Scientist: How does a binder cover a patch of leucines, alanines and aromatic rings while accommodating the aspartates beside it, whose charges are costly to take out of water? That is the problem this site on a DUF4440 domain-containing protein poses for a nanobody.

The target sequence is: MTTPQDAIAARRKLTNKLIAAKDAARLRPFFDPRITLIAGDGSLLLGAEDVLAAFAGQFADKGFVAYVRTTEDITLDAEGARAAERGRWVGTWKDAAEQSGTYLATWKKVTGQWVIENELFVTLA

The starting nanobody, numbered sequentially rather than by an antibody scheme, is: QVQLVESGGGLVQPGGSLRLSCAASGFNFKVFSMNWVRQPPGKGLEWVSAIGINGWSKYYADSVEGRFTIIRDNDKKMVYLQMTSLKTEDTAVYYCARVAPLSFRIWSEDEEPEGQGTQVTVSS

Modelled complex:
């Protein structure tokens, strides 16, 4: 049987595949319309439109290869309606050193599907 | 297409001030981090400063920290570099450059500037 944690981790893995495929439009169903994202440079992105535009901008960089996010822990709230995710990320470029760090995310369940509500990325290397 | 137009350079004495401007067009400015880089005479490009997409995160090379301030105006699609306490070693052609914020990477010296640059000359 699929736990909420397994469902969330599977959706995180799907986002990794879409990022590697440089398919910003297909990322949309993974984000709450009012998502908040803090990128590793401290930039604040408000709303799914700005987050998707930032991914599209990243994908236009010919040197960019991928971000891979690896889930380390998922904790549900008491009602099973929201979840906290912790993990690590690695970013790769063809002509530059790899970068890595940690992230935190919150998820919420909307009409039976888990979507990302908030993300915070920190660059450690 | 993509245009970055630098202006505001000039000749100034040591200790003086200048404000450089960068006008951006042809891309979705508000989702790019912006940088200033410079090329001193006879040398390669060196990174000067960076600013995140909403203007909160600002970064500076050690050589300019405390003297230069980077500012952006997303409504006007402008980036500025306020320079004070200028030194002769600040003499260079100054360029603005863009980097997507999700890259977590500050501008790299192996990238070519997209604009023509603006000359700053500091001499007594």
């Amino acid at each position: 049987m699929t736990t909420p944690q397994d469902a969330i981790a599977a959706r995180r893995k799907l986002t990794n595949k879409l990022i590697a495929a440089k398919d910003a439009a297909r990322l949309r169903p993974f984000f709450d319309p009012r998502i908040t994202l803090i990128a590793g440079d401290g930039s604040l992105l408000l709303g799914a439109e700005d987050v998707l535009a930032a991914f599209a901008g990243q994908f236009a960089d010919k040197g960019f290869v991928a971000y891979v996010r690896t889930t380390e822990d998922i904790t549900l709230d008491a009602e099973g309606a929201r979840a906290a995710e912790r993990g690590r990320w690695v970013g790769t470029w063809k002509d530059a050193a790899e970068q890595s760090g940690t992230y935190l995310a919150t998820w919420k369940k909307v009409t039976g599907q888990w979507v990302i509500e908030n993300e915070l990325f920190v660059t450690l290397a | 297409q993509v245009q970055l137009v630098e202006s505001g350079g000039g000749l100034v004495q040591p200790g003086g001030s200048l404000r450089l401007s960068c006008a951006a067009s042809g891309f979705n400015f508000k989702v790019f981090s912006m940088n200033w880089v410079r090329q001193p005479p006879g040398k390669g490009l060196e990174w000067v400063s960076a600013i995140g997409i909403n203007g909160w995160s600002k970064y500076y090379a050690d050589s300019v920290e405390g003297r230069f301030t980077i500012i952006r105006d997303n409504d006007k699609k402008m980036v500025y570099l306020q320079m004070t306490s200028l030194k002769t070693e600040d003499t260079a052609v100054y360029y603005c450059a863009r980097v997507a914020p999700l890259s977590f990477r500050i501008w790299s010296e192996d990238e070519e500037p997209e604009g023509q640059g603006t000359q700053v000359t500091v001499s007594s």

Colleague: All the structures and binding effects here come from a prediction model, not from laboratory measurement. At the start, binder residues 102 to 105 lie against the target's aromatic side chains, binder I53 and N54 follow the strand at target S43 to L45, and binder K30 forms a salt bridge with target D50.

Scientist: What happens with S57L and L102S in the binder?

Colleague: S57 hydrogen-bonds to the backbone of target D41 and touches G42, while L102 rests on target A54, F55 and Y67. Predicted affinity falls, and the variant has no reliable pose. Serine probably covers that nonpolar patch poorly, though S57L could also contribute.

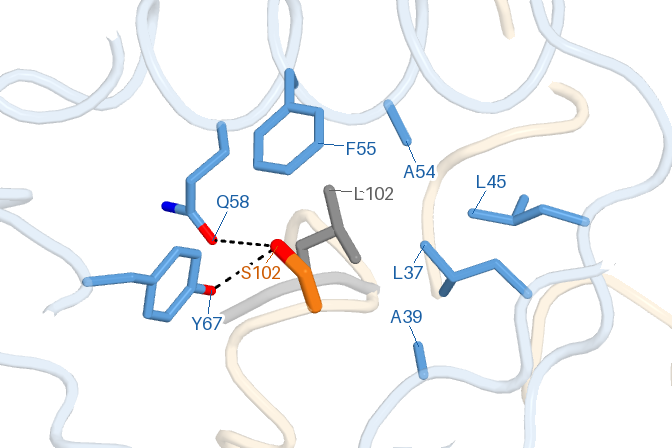
Binder L102S, with the old side chain gray and the new one orange, amid blue target residues including A54, F55 and Y67. Only one of the repeated predictions is pictured each time, with dashes for its possible hydrogen bonds; the discussion ignores those that don't recur across predictions.

Scientist: And S57T with F104N?

Colleague: S57 has that bond to target D41, and F104 contacts target A39, G40, Y67, W89 and F121. Predicted affinity stays about level, so the start remains the current lead. The ring may be dispensable, but the pose is too uncertain to show why.

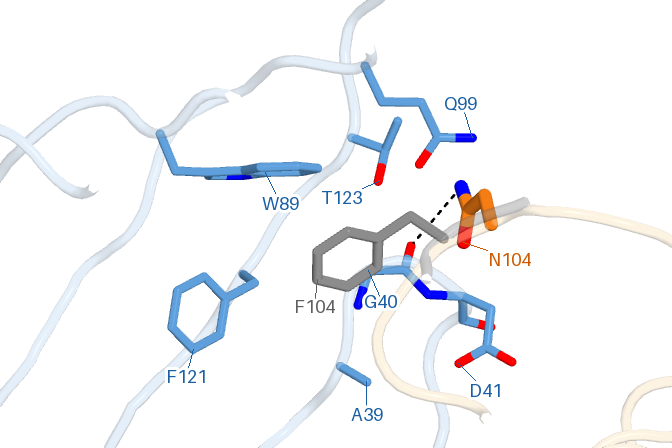
Binder F104N near target A39, D41, W89 and F121.

Scientist: What about I53W and N54M?

Colleague: I53 sits against target S43 and L45, and N54 hydrogen-bonds to the backbone of target L44. This pair lowers predicted affinity. No dependable placement emerges, but tryptophan may be too bulky beside the strand, and methionine cannot reproduce the amide's hydrogen bonding.

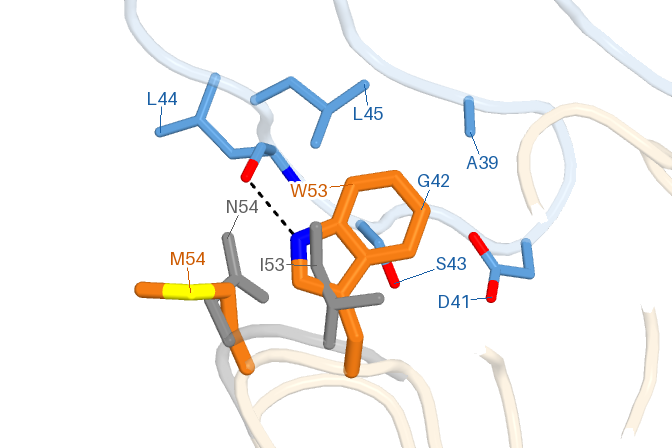
Binder I53W and N54M beside target S43, L44 and L45.

Scientist: How do L102D and S103W fare?

Colleague: L102 covers target A54, F55 and Y67. S103 touches target W93, and its backbone bonds to target Q58 and Y67. Predicted affinity falls, with the binding geometry unresolved. Burying a carboxylate is a likely cost, and the large indole could add crowding.

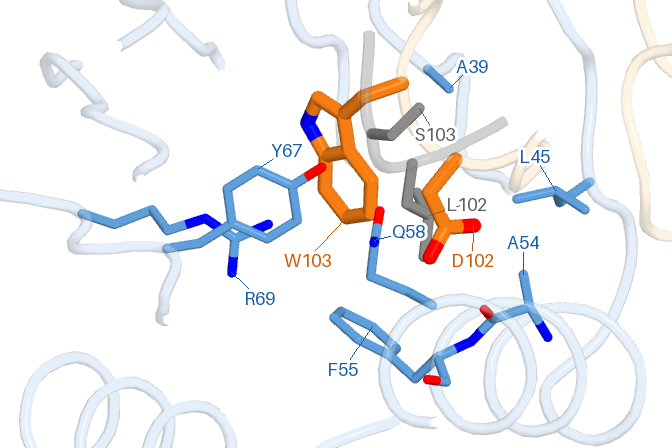
Binder L102D and S103W, laid onto the earlier design's pose, near target A54, F55, Q58 and Y67.

Scientist: Suppose I53W comes with F104H instead?

Colleague: That alters I53's contact with target S43 and L45, and F104's with target Y67, W89 and F121. Again predicted affinity falls, and the pose is uncertain. Both variants containing I53W lose ground, which casts suspicion on it without isolating it.

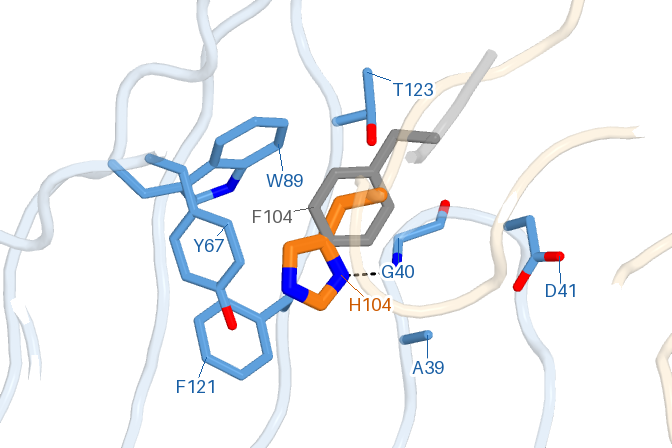
Binder F104H among target Y67, W89 and F121.

Scientist: What do N28S and F104L do?

Colleague: N28 only grazes target A53, whereas F104 lies against those target aromatics. Predicted affinity is essentially unchanged, and the start is still the current lead. There is no trustworthy pose to interpret, but position 104 again seems not to require phenylalanine.

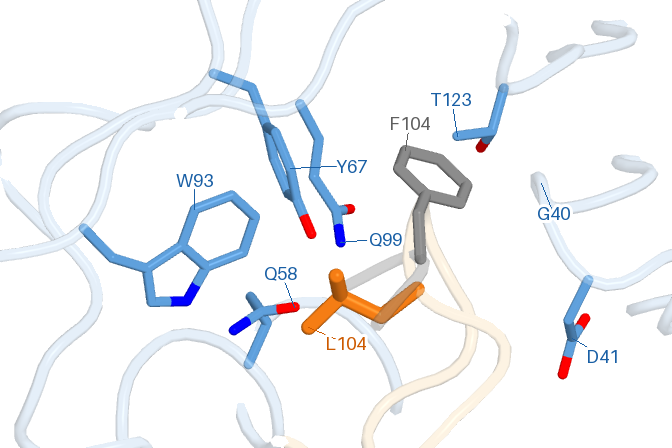
Binder F104L near target D41, Y67, Q99 and T123.

Scientist: And G52K together with F104N?

Colleague: G52 just brushes target D41 and S43, and F104 spans target A39, G40 and the aromatics. Predicted affinity rises sharply, making this the current lead. K52 forms a salt bridge with target D41, while N104 bonds to that aspartate's backbone and touches target T123. Binder V31 and F32 gain contacts, although binder S33 and I53 lose hydrogen bonds. Since F104N made little difference alongside S57T, the new charge pair is a plausible driver, but neither substitution appears alone.

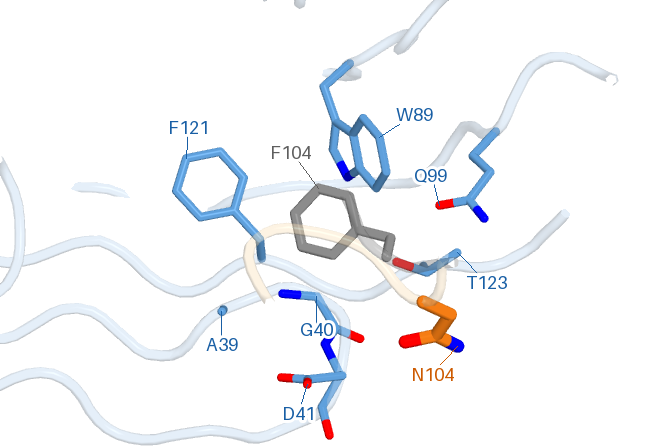
Binder F104N with target G40, D41, Q99 and T123.

Scientist: Building on that, what about L102Y and S103A?

Colleague: In the current lead, L102 still meets target A54, F55 and Y67, and S103 meets target W93. Predicted affinity rises, and both substitutions carry forward. Y102 keeps leucine's partners, reaches target L37, A39 and L45, and bonds to the backbone of target G40 and V51. A103 touches target Y67 and W93, and binder P101 gains backbone bonds to target G40 and D41. The larger ring probably fills the hydrophobic patch more completely.

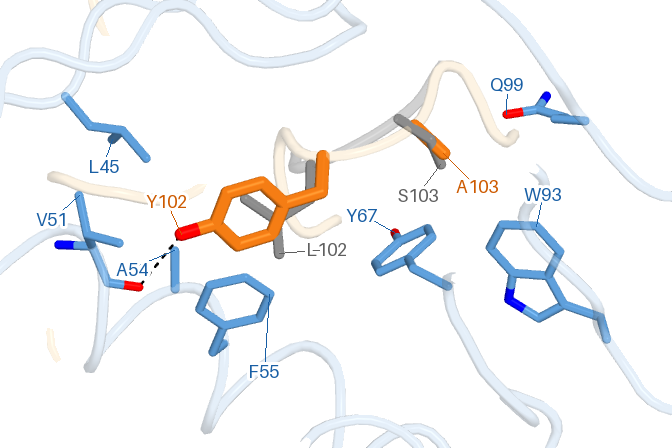
Binder L102Y and S103A among target L45, V51, F55, Y67 and W93.

Scientist: What follows from P101V and Y102F?

Colleague: P101 lies on target A39, L45 and A54, with those backbone bonds, and Y102 fills the patch while bonding to target G40 and V51. Predicted affinity rises, so this becomes the current lead. V101 makes only glancing contact. F102 loses those bonds but keeps the packing, adds target Q58 and bonds through its backbone to target Y67. The backbone of binder A103 now bonds to target Q58 and Q99. Perhaps the loop settles better, or the patch prefers a ring without a hydroxyl.

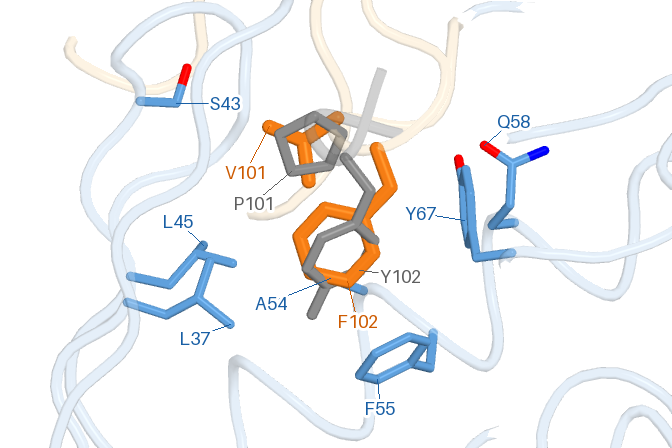
Binder P101V and Y102F against target L37, L45, F55, Q58 and Y67.

Scientist: How about A100P with W107F?

Colleague: A100 touches target Q58, and W107 has no consistent partner on the target. The pair raises predicted affinity and is kept. P100 extends across target G57, Q58 and D61, while F107 remains without a steady contact. Proline may both add surface and stiffen the loop, though an indirect effect of W107F is possible.

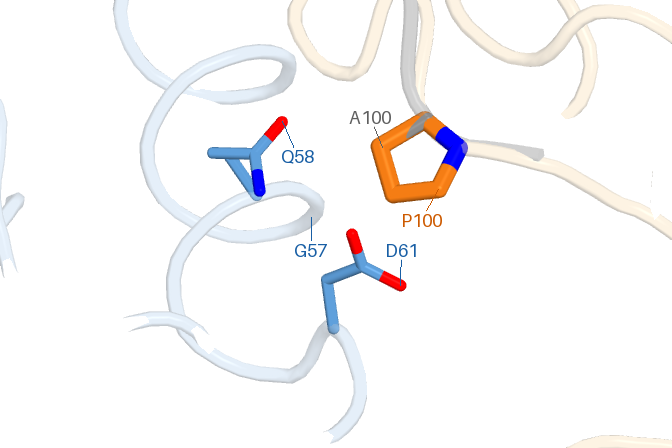
Binder A100P beside target G57, Q58 and D61.

Scientist: And F32V with F102D?

Colleague: F32 leans on target G57, and F102 occupies the patch around target L37, L45, F55 and Y67. Predicted affinity falls steeply, with no credible pose. Exchanging a buried ring for a charge is the likeliest cause, consistent with the variant containing L102D, although shrinking F32 may add to it.

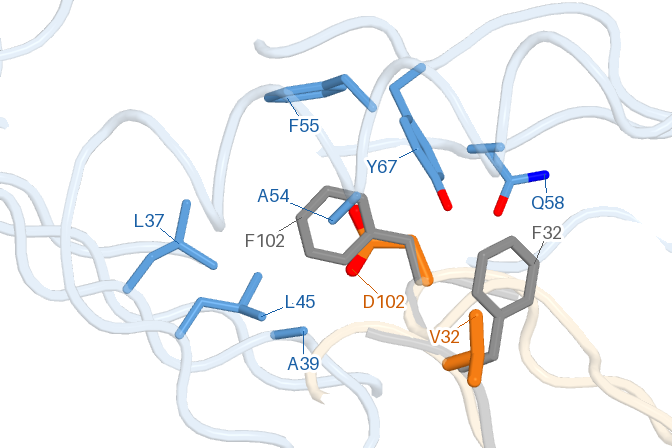
Binder F32V and F102D, with target L37, L45, F55 and Y67.

Scientist: What do N28T, S33T and I106F give?

Colleague: N28 now rests on target A53, while neither S33 nor I106 keeps a steady hold on the target. Predicted affinity rises, and all three join the current lead. T28 still touches target A53 and the other two gain no lasting partners, so the contacts do not explain the improvement.

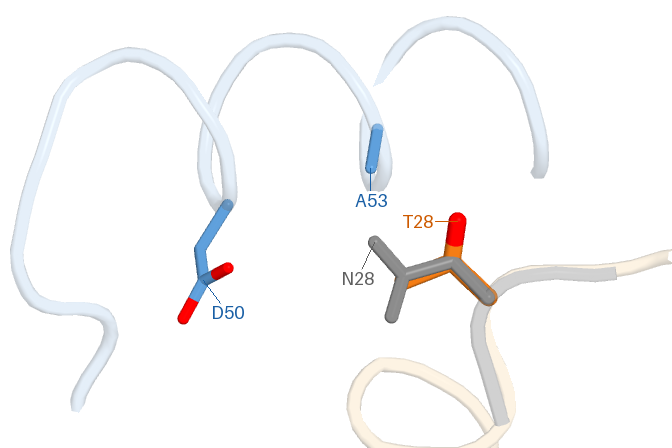
Binder N28T near target D50 and A53.

Scientist: What about V31K and N104Q?

Colleague: V31 sits against target D50, A53 and A54. N104 touches target D41 and hydrogen-bonds to target T123. There is a large fall in predicted affinity. Yet K31 forms a salt bridge with target D50, and Q104 bonds to target G40, D41, Q99 and T123. Meanwhile binder K30 loses its own bridge to that D50, binder T28 leaves target A53, and binder P100 leaves target D61. The longer side chains may be making their bonds at the expense of an arrangement that already fits.

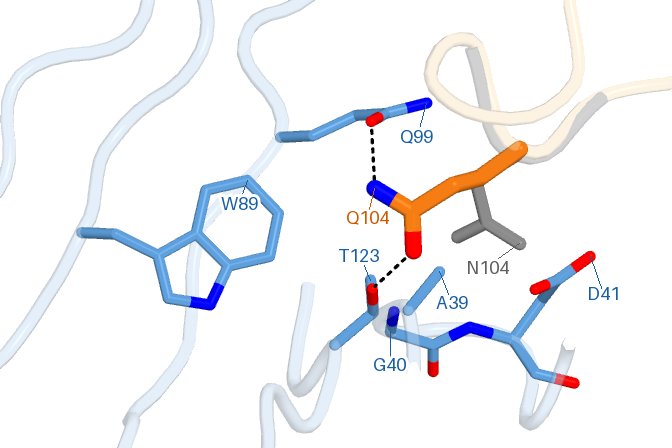
Binder N104Q among target G40, D41, Q99 and T123.

Scientist: And F102L, A103G and N104F together?

Colleague: F102 fills the hydrophobic patch, A103 bonds through its backbone to target Q58 and Q99, and N104 bonds to target T123. Relative to the current lead, predicted affinity falls. L102 no longer reaches target L37, A39, L45 or Q58, and F104 touches target D41 but loses the T123 bond. G103 retains the backbone bonds. Reduced packing, a lost polar partner and glycine's flexibility could each contribute.

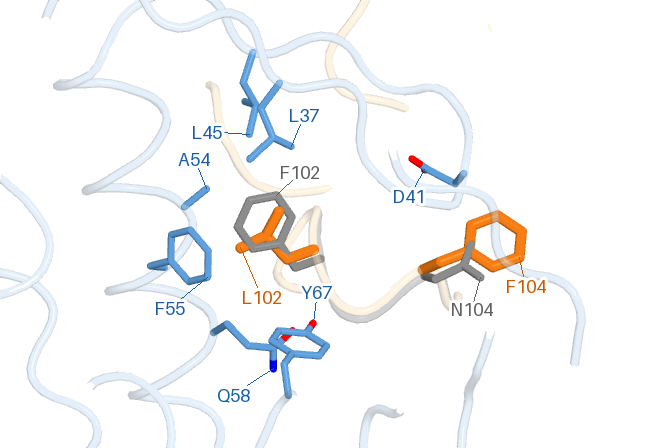
Binder F102L and N104F near target L37, D41, L45, F55 and Y67.

Scientist: How do V101K and F102T compare?

Colleague: V101 skims target A39, D41, S43, L45 and A54, next to F102 in its patch. Predicted affinity falls far below that of the current lead, and the variant cannot be placed with confidence. Threonine is probably too small and polar to replace the ring, though lysine's share is unknown.

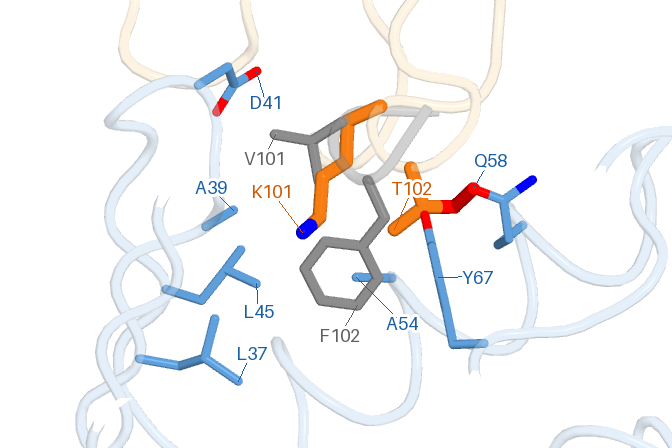
Binder V101K and F102T near target A39, D41, L45 and Y67.

Scientist: Which design comes out best overall?

Colleague: The one reached with N28T, S33T and I106F, which also carries G52K, A100P, P101V, L102F, S103A, F104N and W107F relative to the start. Its predicted affinity is far higher than the starting nanobody's, and its interface is modelled with confidence.

Its sequence is: QVQLVESGGGLVQPGGSLRLSCAASGFTFKVFTMNWVRQPPGKGLEWVSAIKINGWSKYYADSVEGRFTIIRDNDKKMVYLQMTSLKTEDTAVYYCARVPVFANRFFSEDEEPEGQGTQVTVSS

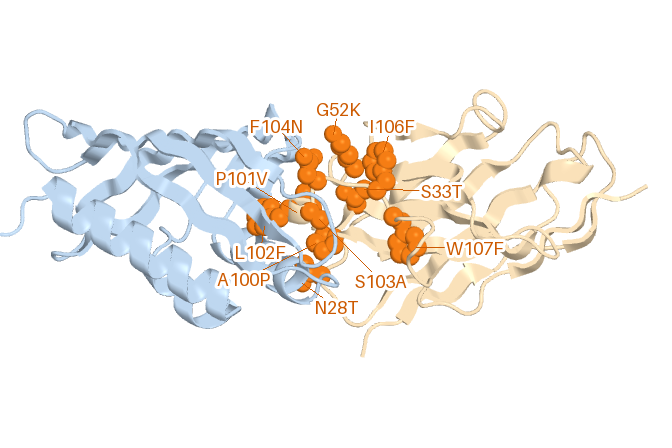
The whole final complex, with the target pale blue, the binder pale orange and the side chains that differ from the start as orange spheres.

Scientist: So what does this target want from a binder?

Colleague: The predictions favor an aromatic ring at binder position 102, with phenylalanine covering target L37, A39, L45, A54, F55 and Y67. Beside it they favor polar partners for target D41: lysine at binder 52, which in the final model bonds to that residue's backbone, and asparagine at binder 104, which also bonds to target T123. Compact binder residues fit along the helix, with V31 on target A53 and A54, P100 on target G57 and Q58, and the backbone of A103 bonding to target Q58 and Q99. Binder K30 and R105 pair with target D50 and D61, respectively, although binder E111 leaves a like charge near the latter.

They disfavor small polar or acidic residues at binder 102, tryptophan at 53, and lysine at 31 combined with glutamine at 104. Because every variant changes several residues, each single-position preference is an inference, and the one at 102 has the most support.